Side-chain changes in a minibinder against TEN1

The starting design is a 72-residue helical minibinder that rests its second and third helices on TEN1, a telomere-capping protein from Leotiomycetes fungi. All structures and effects on binding here are computed, and none has been tested experimentally.

Target: MAGVQNGPIPTRLTLLSNLRNFSPGSKVRFLGCVTKYSTQTAILTLEHNHPPGNLLKAQVDVRLLVSTLKSNETQVGEWVHVMGYIANDQKPNGTTNRNLDVGIQAVVLWCAGPLSLTGYERSLDQRAIDERKNTGTR

Starting binder: DDEDEEEAVREIERLIDDFLRSPPSLNLKKVQMFLRHVDELAQENGVTSEKGVLAVINLIDRLFFLFDQLFQ

The predicted pose of the binder on its target:
Amino acid sequence: MAGVQNGPIPTRLTLLSNLRNFSPGSKVRFLGCVTKYSTQTAILTLEHNHPPGNLLKAQVDVRLLVSTLKSNETQVGEWVHVMGYIANDQKPNGTTNRNLDVGIQAVVLWCAGPLSLTGYERSLDQRAIDERKNTGTR
Amino acid sequence: DDEDEEEAVREIERLIDDFLRSPPSLNLKKVQMFLRHVDELAQENGVTSEKGVLAVINLIDRLFFLFDQLFQ
């Protein structure tokens, strides 16, 4: 209740596989591999097979970015970073939706280039460990 | 060489600090172009080790702190 009146909504760095854990309107940053790009709708489909067998796909709306995207940032097989908002694009009916999709409204997108996925995962794990120790007893 | 990579990371840090201190126009095109420039600089200067990549990832977090304040 105290003190937070102009604080920014923090961008949360997360795995693509965890995107459904965020409510619509949350800001997220994640890494994904381009598996499809539709130039007619300006939708990038991103996947990240981690943990193995993850079928969740990010459907990333890049309409705001099309004038600044490079051609390699929409190529199938390319790894890209995305910062954006979880879109309220789901259709919950009276039952749990069978969503294997999460809508993302992209704000920033850039090519990750050749990177070690293992290094990326270790880096995220190390950040979580470091954050726990900074907030713990010491 | 570790010292070359560390110098590149410091140069990237200065670039990000300068951007954050006085962003001339807070629009998506400029942020996008700046992030590509950071990535290009890291590649040109051989920031490829896991330690170096992590350092750049953490520096980019500071850019998103500014962006979070200005683009709600």

Binder helix 2 lies along the target strand bearing V107 to W110. Helix 3 runs from the target helix around Y120, across R29 and M83 on the sheet, to the loop at P8 to T11. Each variant is made from the incumbent, the best design so far, and compared with it.

The first change is Q32->L. The binder's glutamine, in helix 2, packs against target V108 and L109 and hydrogen-bonds to the L109 backbone. The variant ranks worse, and the model cannot place it reliably. Leucine cannot make that hydrogen bond, which may contribute.

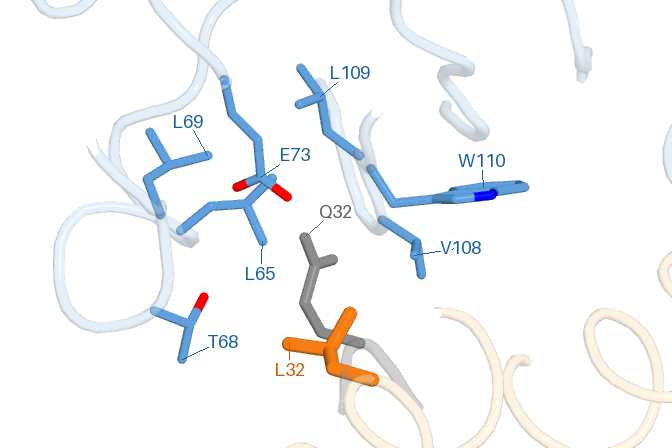
Q32->L near target V108 and L109, with the old side chain gray, the new one orange and target residues blue. In every panel, a dashed line is a polar contact in that particular model; the text follows the consensus of the predictions, so the two can differ.

Q32->A + V53->I shortens the same glutamine and enlarges a helix 3 valine that has no steady target contact. Predicted affinity is lower. The pose is again uncertain, and neither change can be singled out.

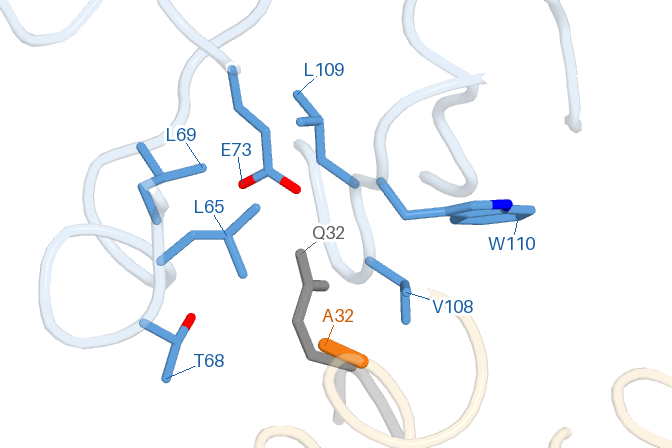
Q32->A near target T68, V108 and L109.

L35->I + F64->Y alters two hydrophobic residues: L35 rests on target W110, and F64 on target R29, M83 and W110. The pair comes out far behind in the prediction, with no dependable pose. Branching near the backbone or an added hydroxyl could each disturb a close-fitting patch.

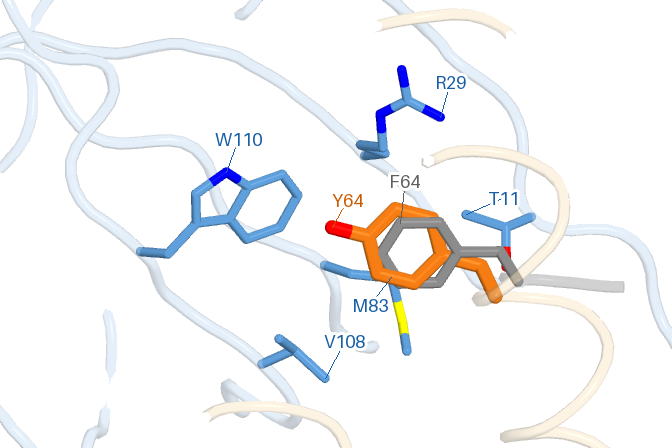
F64->Y, laid onto the earlier design's pose, beside target R29, M83 and W110.

Q43->G removes a helix 2 side chain that only grazes target G113 and P114. The modelled interaction gets stronger, making this the incumbent. Glycine still brushes P114, and binder D39 gains a hydrogen bond to target H81. Less bulk may let this end of the helix settle against the target loop.

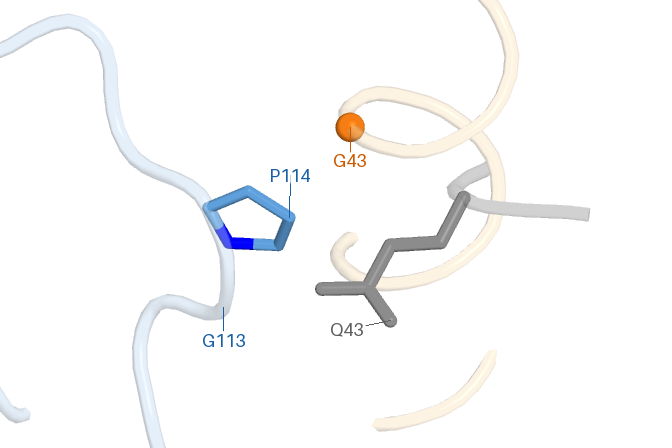
Q43->G beside target G113 and P114.

In R36->H + Q72->F, the helix 2 arginine forms a salt bridge with target E73, packs against K70 and hydrogen-bonds to the T68 backbone, while the terminal glutamine rests on target P8. This variant ranks worse. F72 still meets P8, but H36 trades the arginine's contacts for a hydrogen bond to the target's C111 backbone. Histidine is shorter and mostly neutral, so the lost salt bridge is a plausible cost.

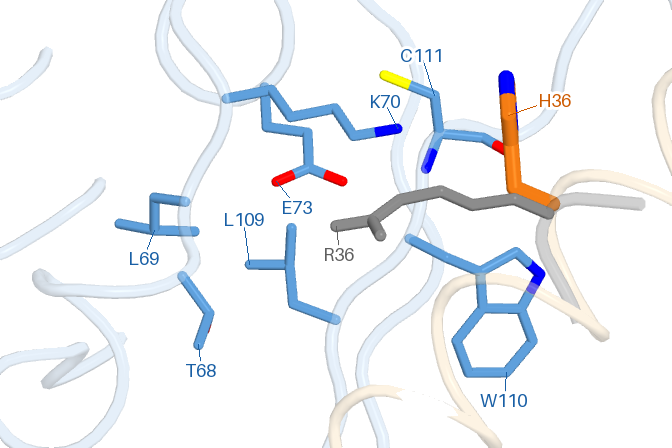
R36->H among target K70, E73 and C111.

L28->P + Q72->N changes a helix 2 leucine lying on target V107, and again the glutamine on target P8. The combination is computed to be favorable and is carried forward. Both new residues keep the same partners, so the contacts do not explain the gain. Proline often suits the first turn of a helix and might steady this one.

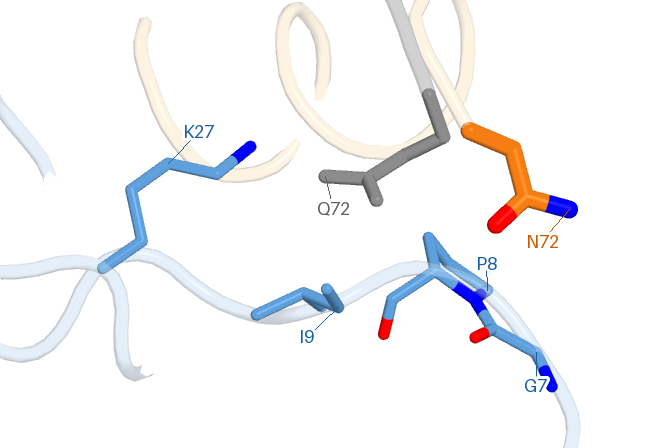
Q72->N beside target P8 and I9.

L54->F + I60->L involves two helix 3 residues, which pack against target S123 and R29 respectively. The modelled interaction gets weaker. F54 reaches target R127 and makes a backbone hydrogen bond with S123, while L60 hardly meets R29. Looser packing at 60 may outweigh the ring's added contact.

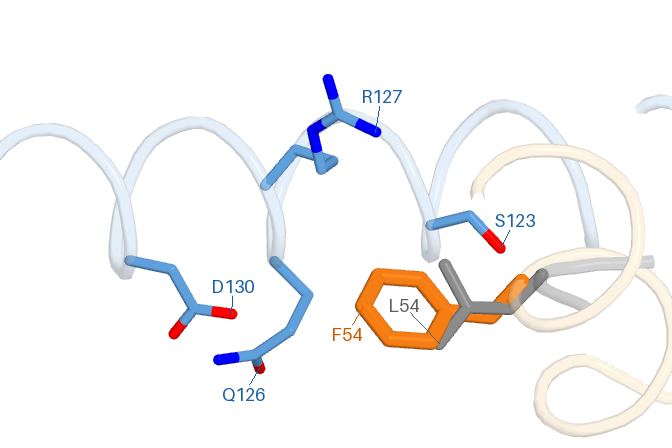
L54->F near target S123 and R127.

Next comes Q32->A + D39->N. In the incumbent, Q32 hydrogen-bonds to target T68 as well as L109, and D39, further along helix 2, hydrogen-bonds to target W110. Predicted affinity is higher, and both changes stay. A32 only skims the strand, N39 hydrogen-bonds to the target's C111 backbone and packs against A112, and binder R36 now bonds to the L109 backbone. Asparagine, unlike aspartate, can donate a hydrogen bond, and arginine seems to take over the glutamine's role. Since alanine also appeared in a losing pair, its value probably depends on its companions.

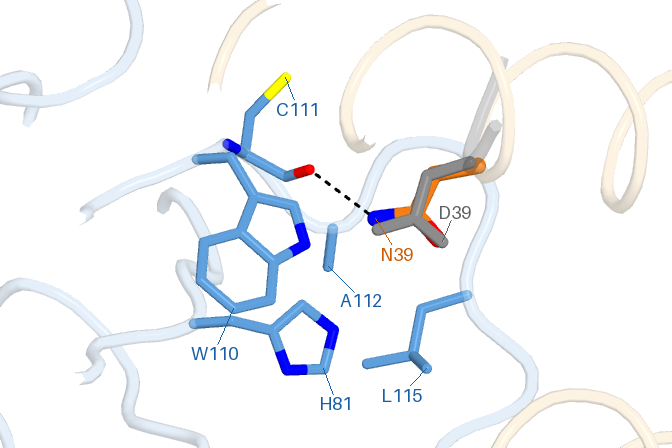
D39->N near target W110, C111 and A112.

G43->Q + I60->L restores glutamine where glycine brushes target P114 and replaces the isoleucine on target R29. The variant ranks far worse. Q43 grazes target G113 to L115, L60 again has little hold on R29, and binder L54 loses the incumbent's backbone hydrogen bond to target S123. This fits the earlier preference for glycine, though leucine may share the blame.

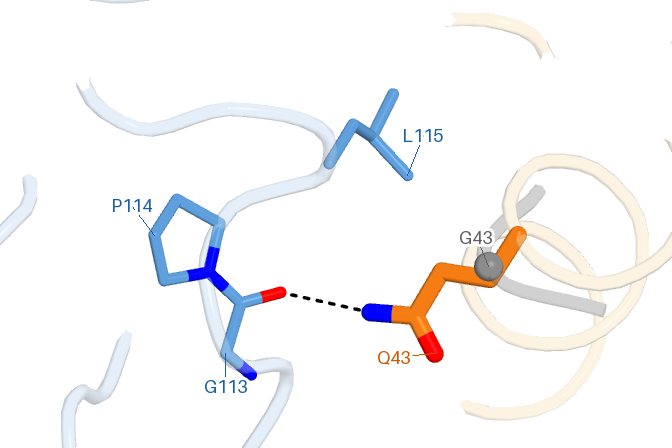
G43->Q beside target G113, P114 and L115.

L54->I + D68->E acts at both ends of helix 3. L54 contacts target S123 and R127; D68 packs on target P10, hydrogen-bonds to T11 and forms a salt bridge with K27. The prediction puts this pair far behind. E68 keeps the T11 bonds but not the salt bridge, and I54 only packs against S123. Binder E50 and F67 also lose contacts with target S123 and M83. The longer acid may fit poorly, shifting the helix.

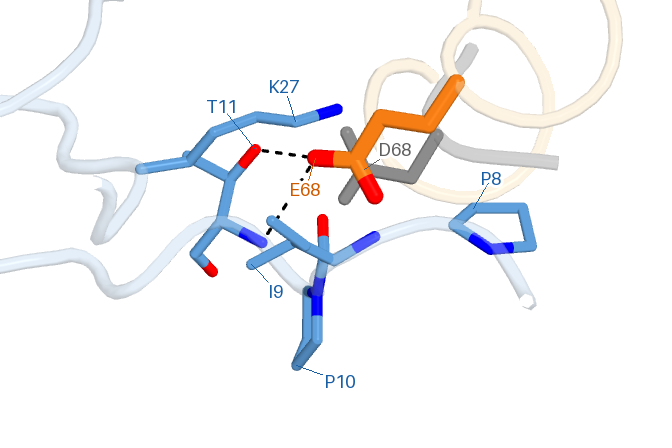
D68->E near target P10, T11 and K27.

L54->A + I57->A trims that leucine and a helix 3 isoleucine that packs on target Y120 and makes a backbone hydrogen bond with R29. Predicted affinity is far lower. Neither alanine keeps a steady contact, and binder R36 and E50 lose contacts too. Uncovering the tyrosine's hydrophobic ring is a likely cost, though the two changes are not separated.

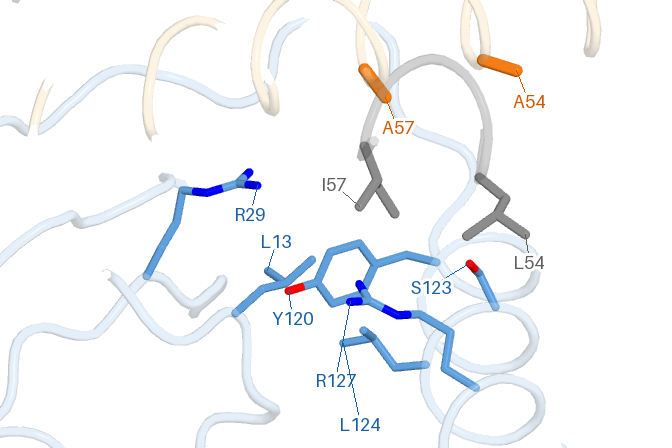
L54->A + I57->A facing target Y120, S123 and R127.

In A32->L + R36->S, the alanine barely reaches the target strand, whereas the arginine engages target K70, E73 and L109 to C111. This is computed to be strongly unfavorable, and the pose becomes uncertain. Serine cannot span those partners, and leucine at 32 has already fared poorly alone, so both may contribute.

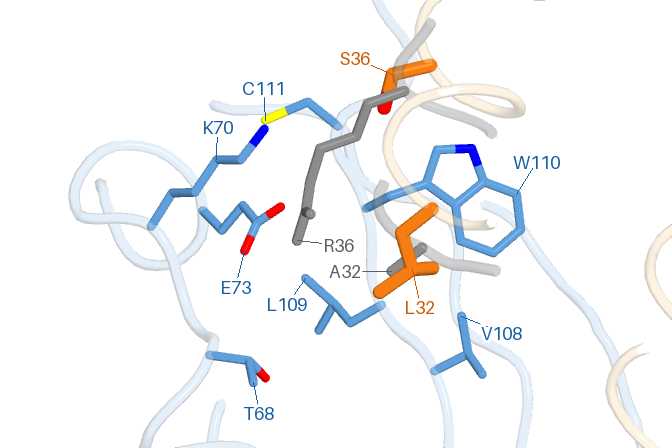
A32->L + R36->S near target E73, L109 and W110.

I16->V + L54->S pairs a helix 1 residue lacking steady target contact with the leucine on target S123 and R127. The variant comes out ahead in the prediction and becomes the incumbent. V16 stays off the target, and S54 keeps the backbone hydrogen bond to S123 without the packing; binder I57 loses its bond to target R29. These contacts do not explain the gain. A small polar residue may suit this polar surface, but V16 could also matter.

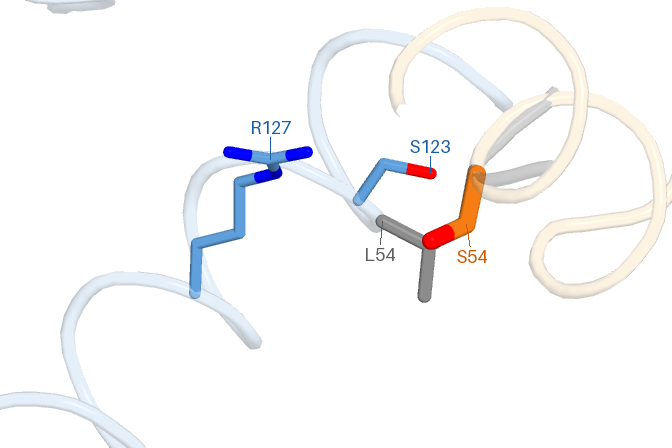
L54->S beside target S123 and R127.

F64->N + N72->D replaces the ring lying on target R29, M83 and W110, and the asparagine on target P8. The modelled interaction gets much weaker. N64 just hydrogen-bonds to R29, and D72 has no steady contact. Binder V31 and F71 pick up packing, but P28 and R36 lose contacts along the target strand. A small amide probably cannot cover the hydrophobic patch.

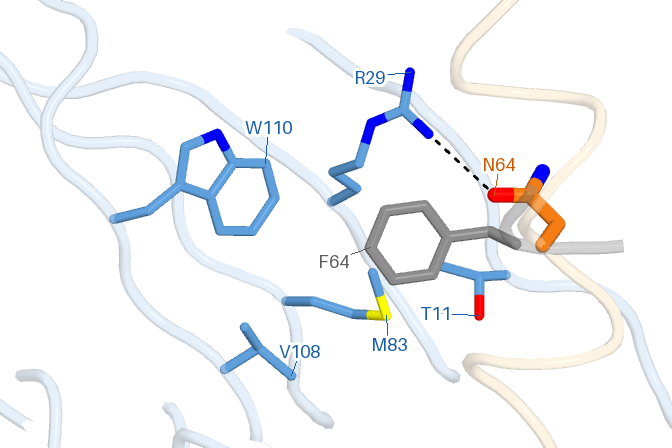
F64->N among target R29, M83 and W110.

S22->D + L63->V changes a loop residue and a helix 3 residue, neither in steady contact with the target. The ranking is about the same, and the incumbent stays. The new residues also make no lasting contact, which probably explains the indifference.

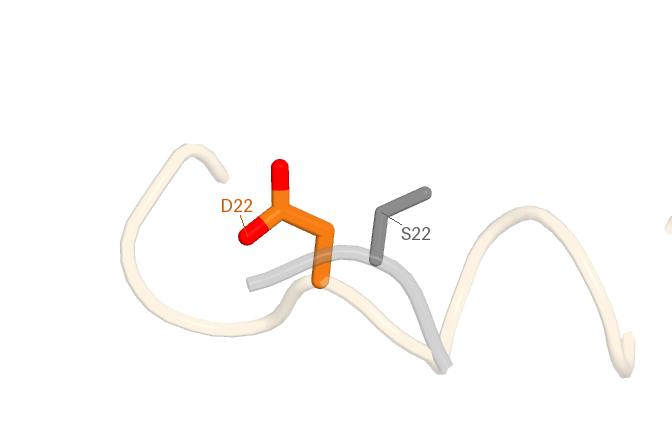
S22->D, with no target residue close enough to be drawn.

K29->D reverses the charge of a helix 2 lysine that packs against target T68. Predicted affinity is essentially unchanged, and lysine is kept. Aspartate retains the packing and adds a hydrogen bond to T68, perhaps worth little where water competes for the same groups.

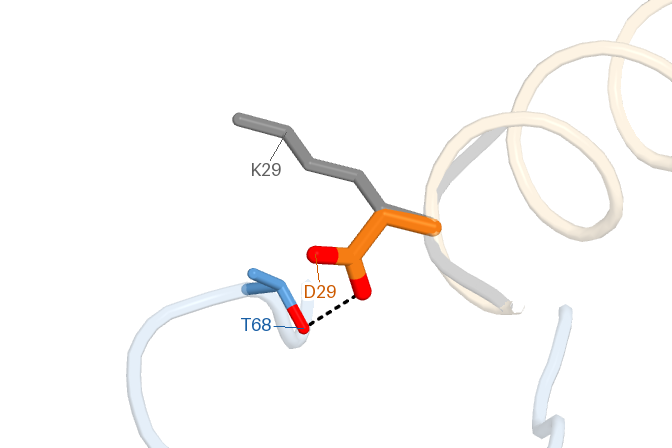
K29->D beside target T68.

I57->T + F64->D puts polar residues in place of the isoleucine on target Y120 and the phenylalanine on target R29, M83 and W110. The variant ranks far worse and has no reliable pose. Aspartate might seem a good partner for R29, but losing hydrophobic cover at both sites probably outweighs any attraction.

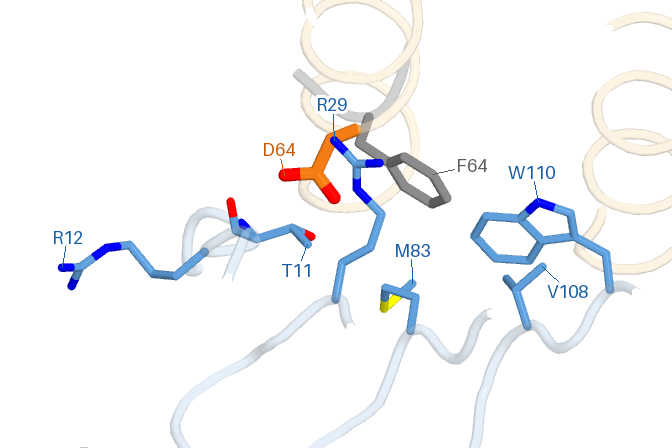
F64->D, laid onto the earlier design's pose, near target R29, M83 and W110.

T48->S removes a methyl group from a binder loop residue that packs on target S116. The prediction shows little difference, so threonine remains. A backbone hydrogen bond to S116 replaces the packing, apparently an even exchange.

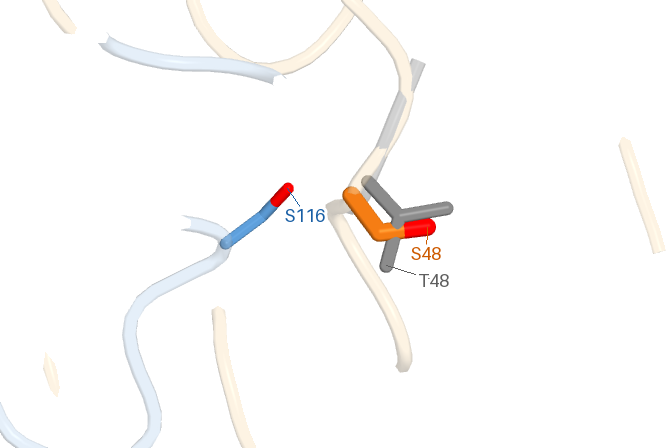
T48->S beside target S116.

The best design overall carries I16->V + L28->P + Q32->A + D39->N + Q43->G + L54->S + Q72->N. It ranks far better than the start, and its interface is predicted with confidence.

Final binder: DDEDEEEAVREIERLVDDFLRSPPSLNPKKVAMFLRHVNELAGENGVTSEKGVSAVINLIDRLFFLFDQLFN

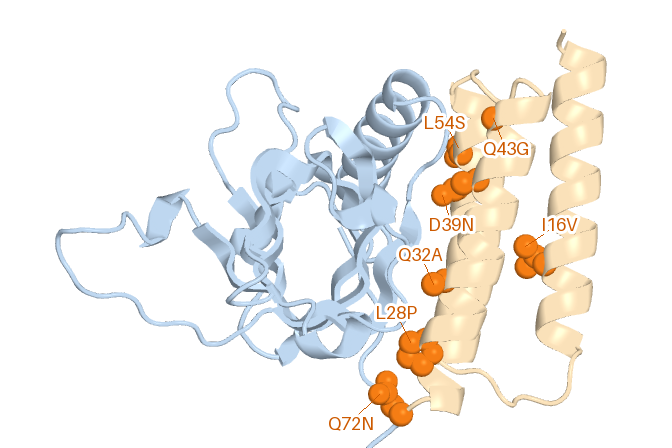
The final complex, with the target pale blue, the binder pale orange and side chains that differ from the start as orange spheres.

The predictions favor a hydrophobic center: binder F64 on target M83, W110 and R29, flanked by L35 on W110, I57 on Y120 and I60 on R29. Around it, they favor charged residues of suitable length, with binder R36 reaching target E73 and the L109 backbone, and D68 meeting target T11 and K27. Binder D61 pairs with target R29 and R127, and N58 bonds to R127, though neither was varied.

The favored design also has glycine at binder position 43, alanine at 32 together with asparagine at 39, and serine at 54, while the changes tried at 22, 29, 48 and 63 matter little. The predictions argue against leucine at 32 or 60, glutamine at 43, shorter residues at 36, glutamate at 68, isoleucine at 35, and small or polar replacements at 57 and 64. Most of this evidence comes from paired changes, so it is firmer for the combinations than for any single residue.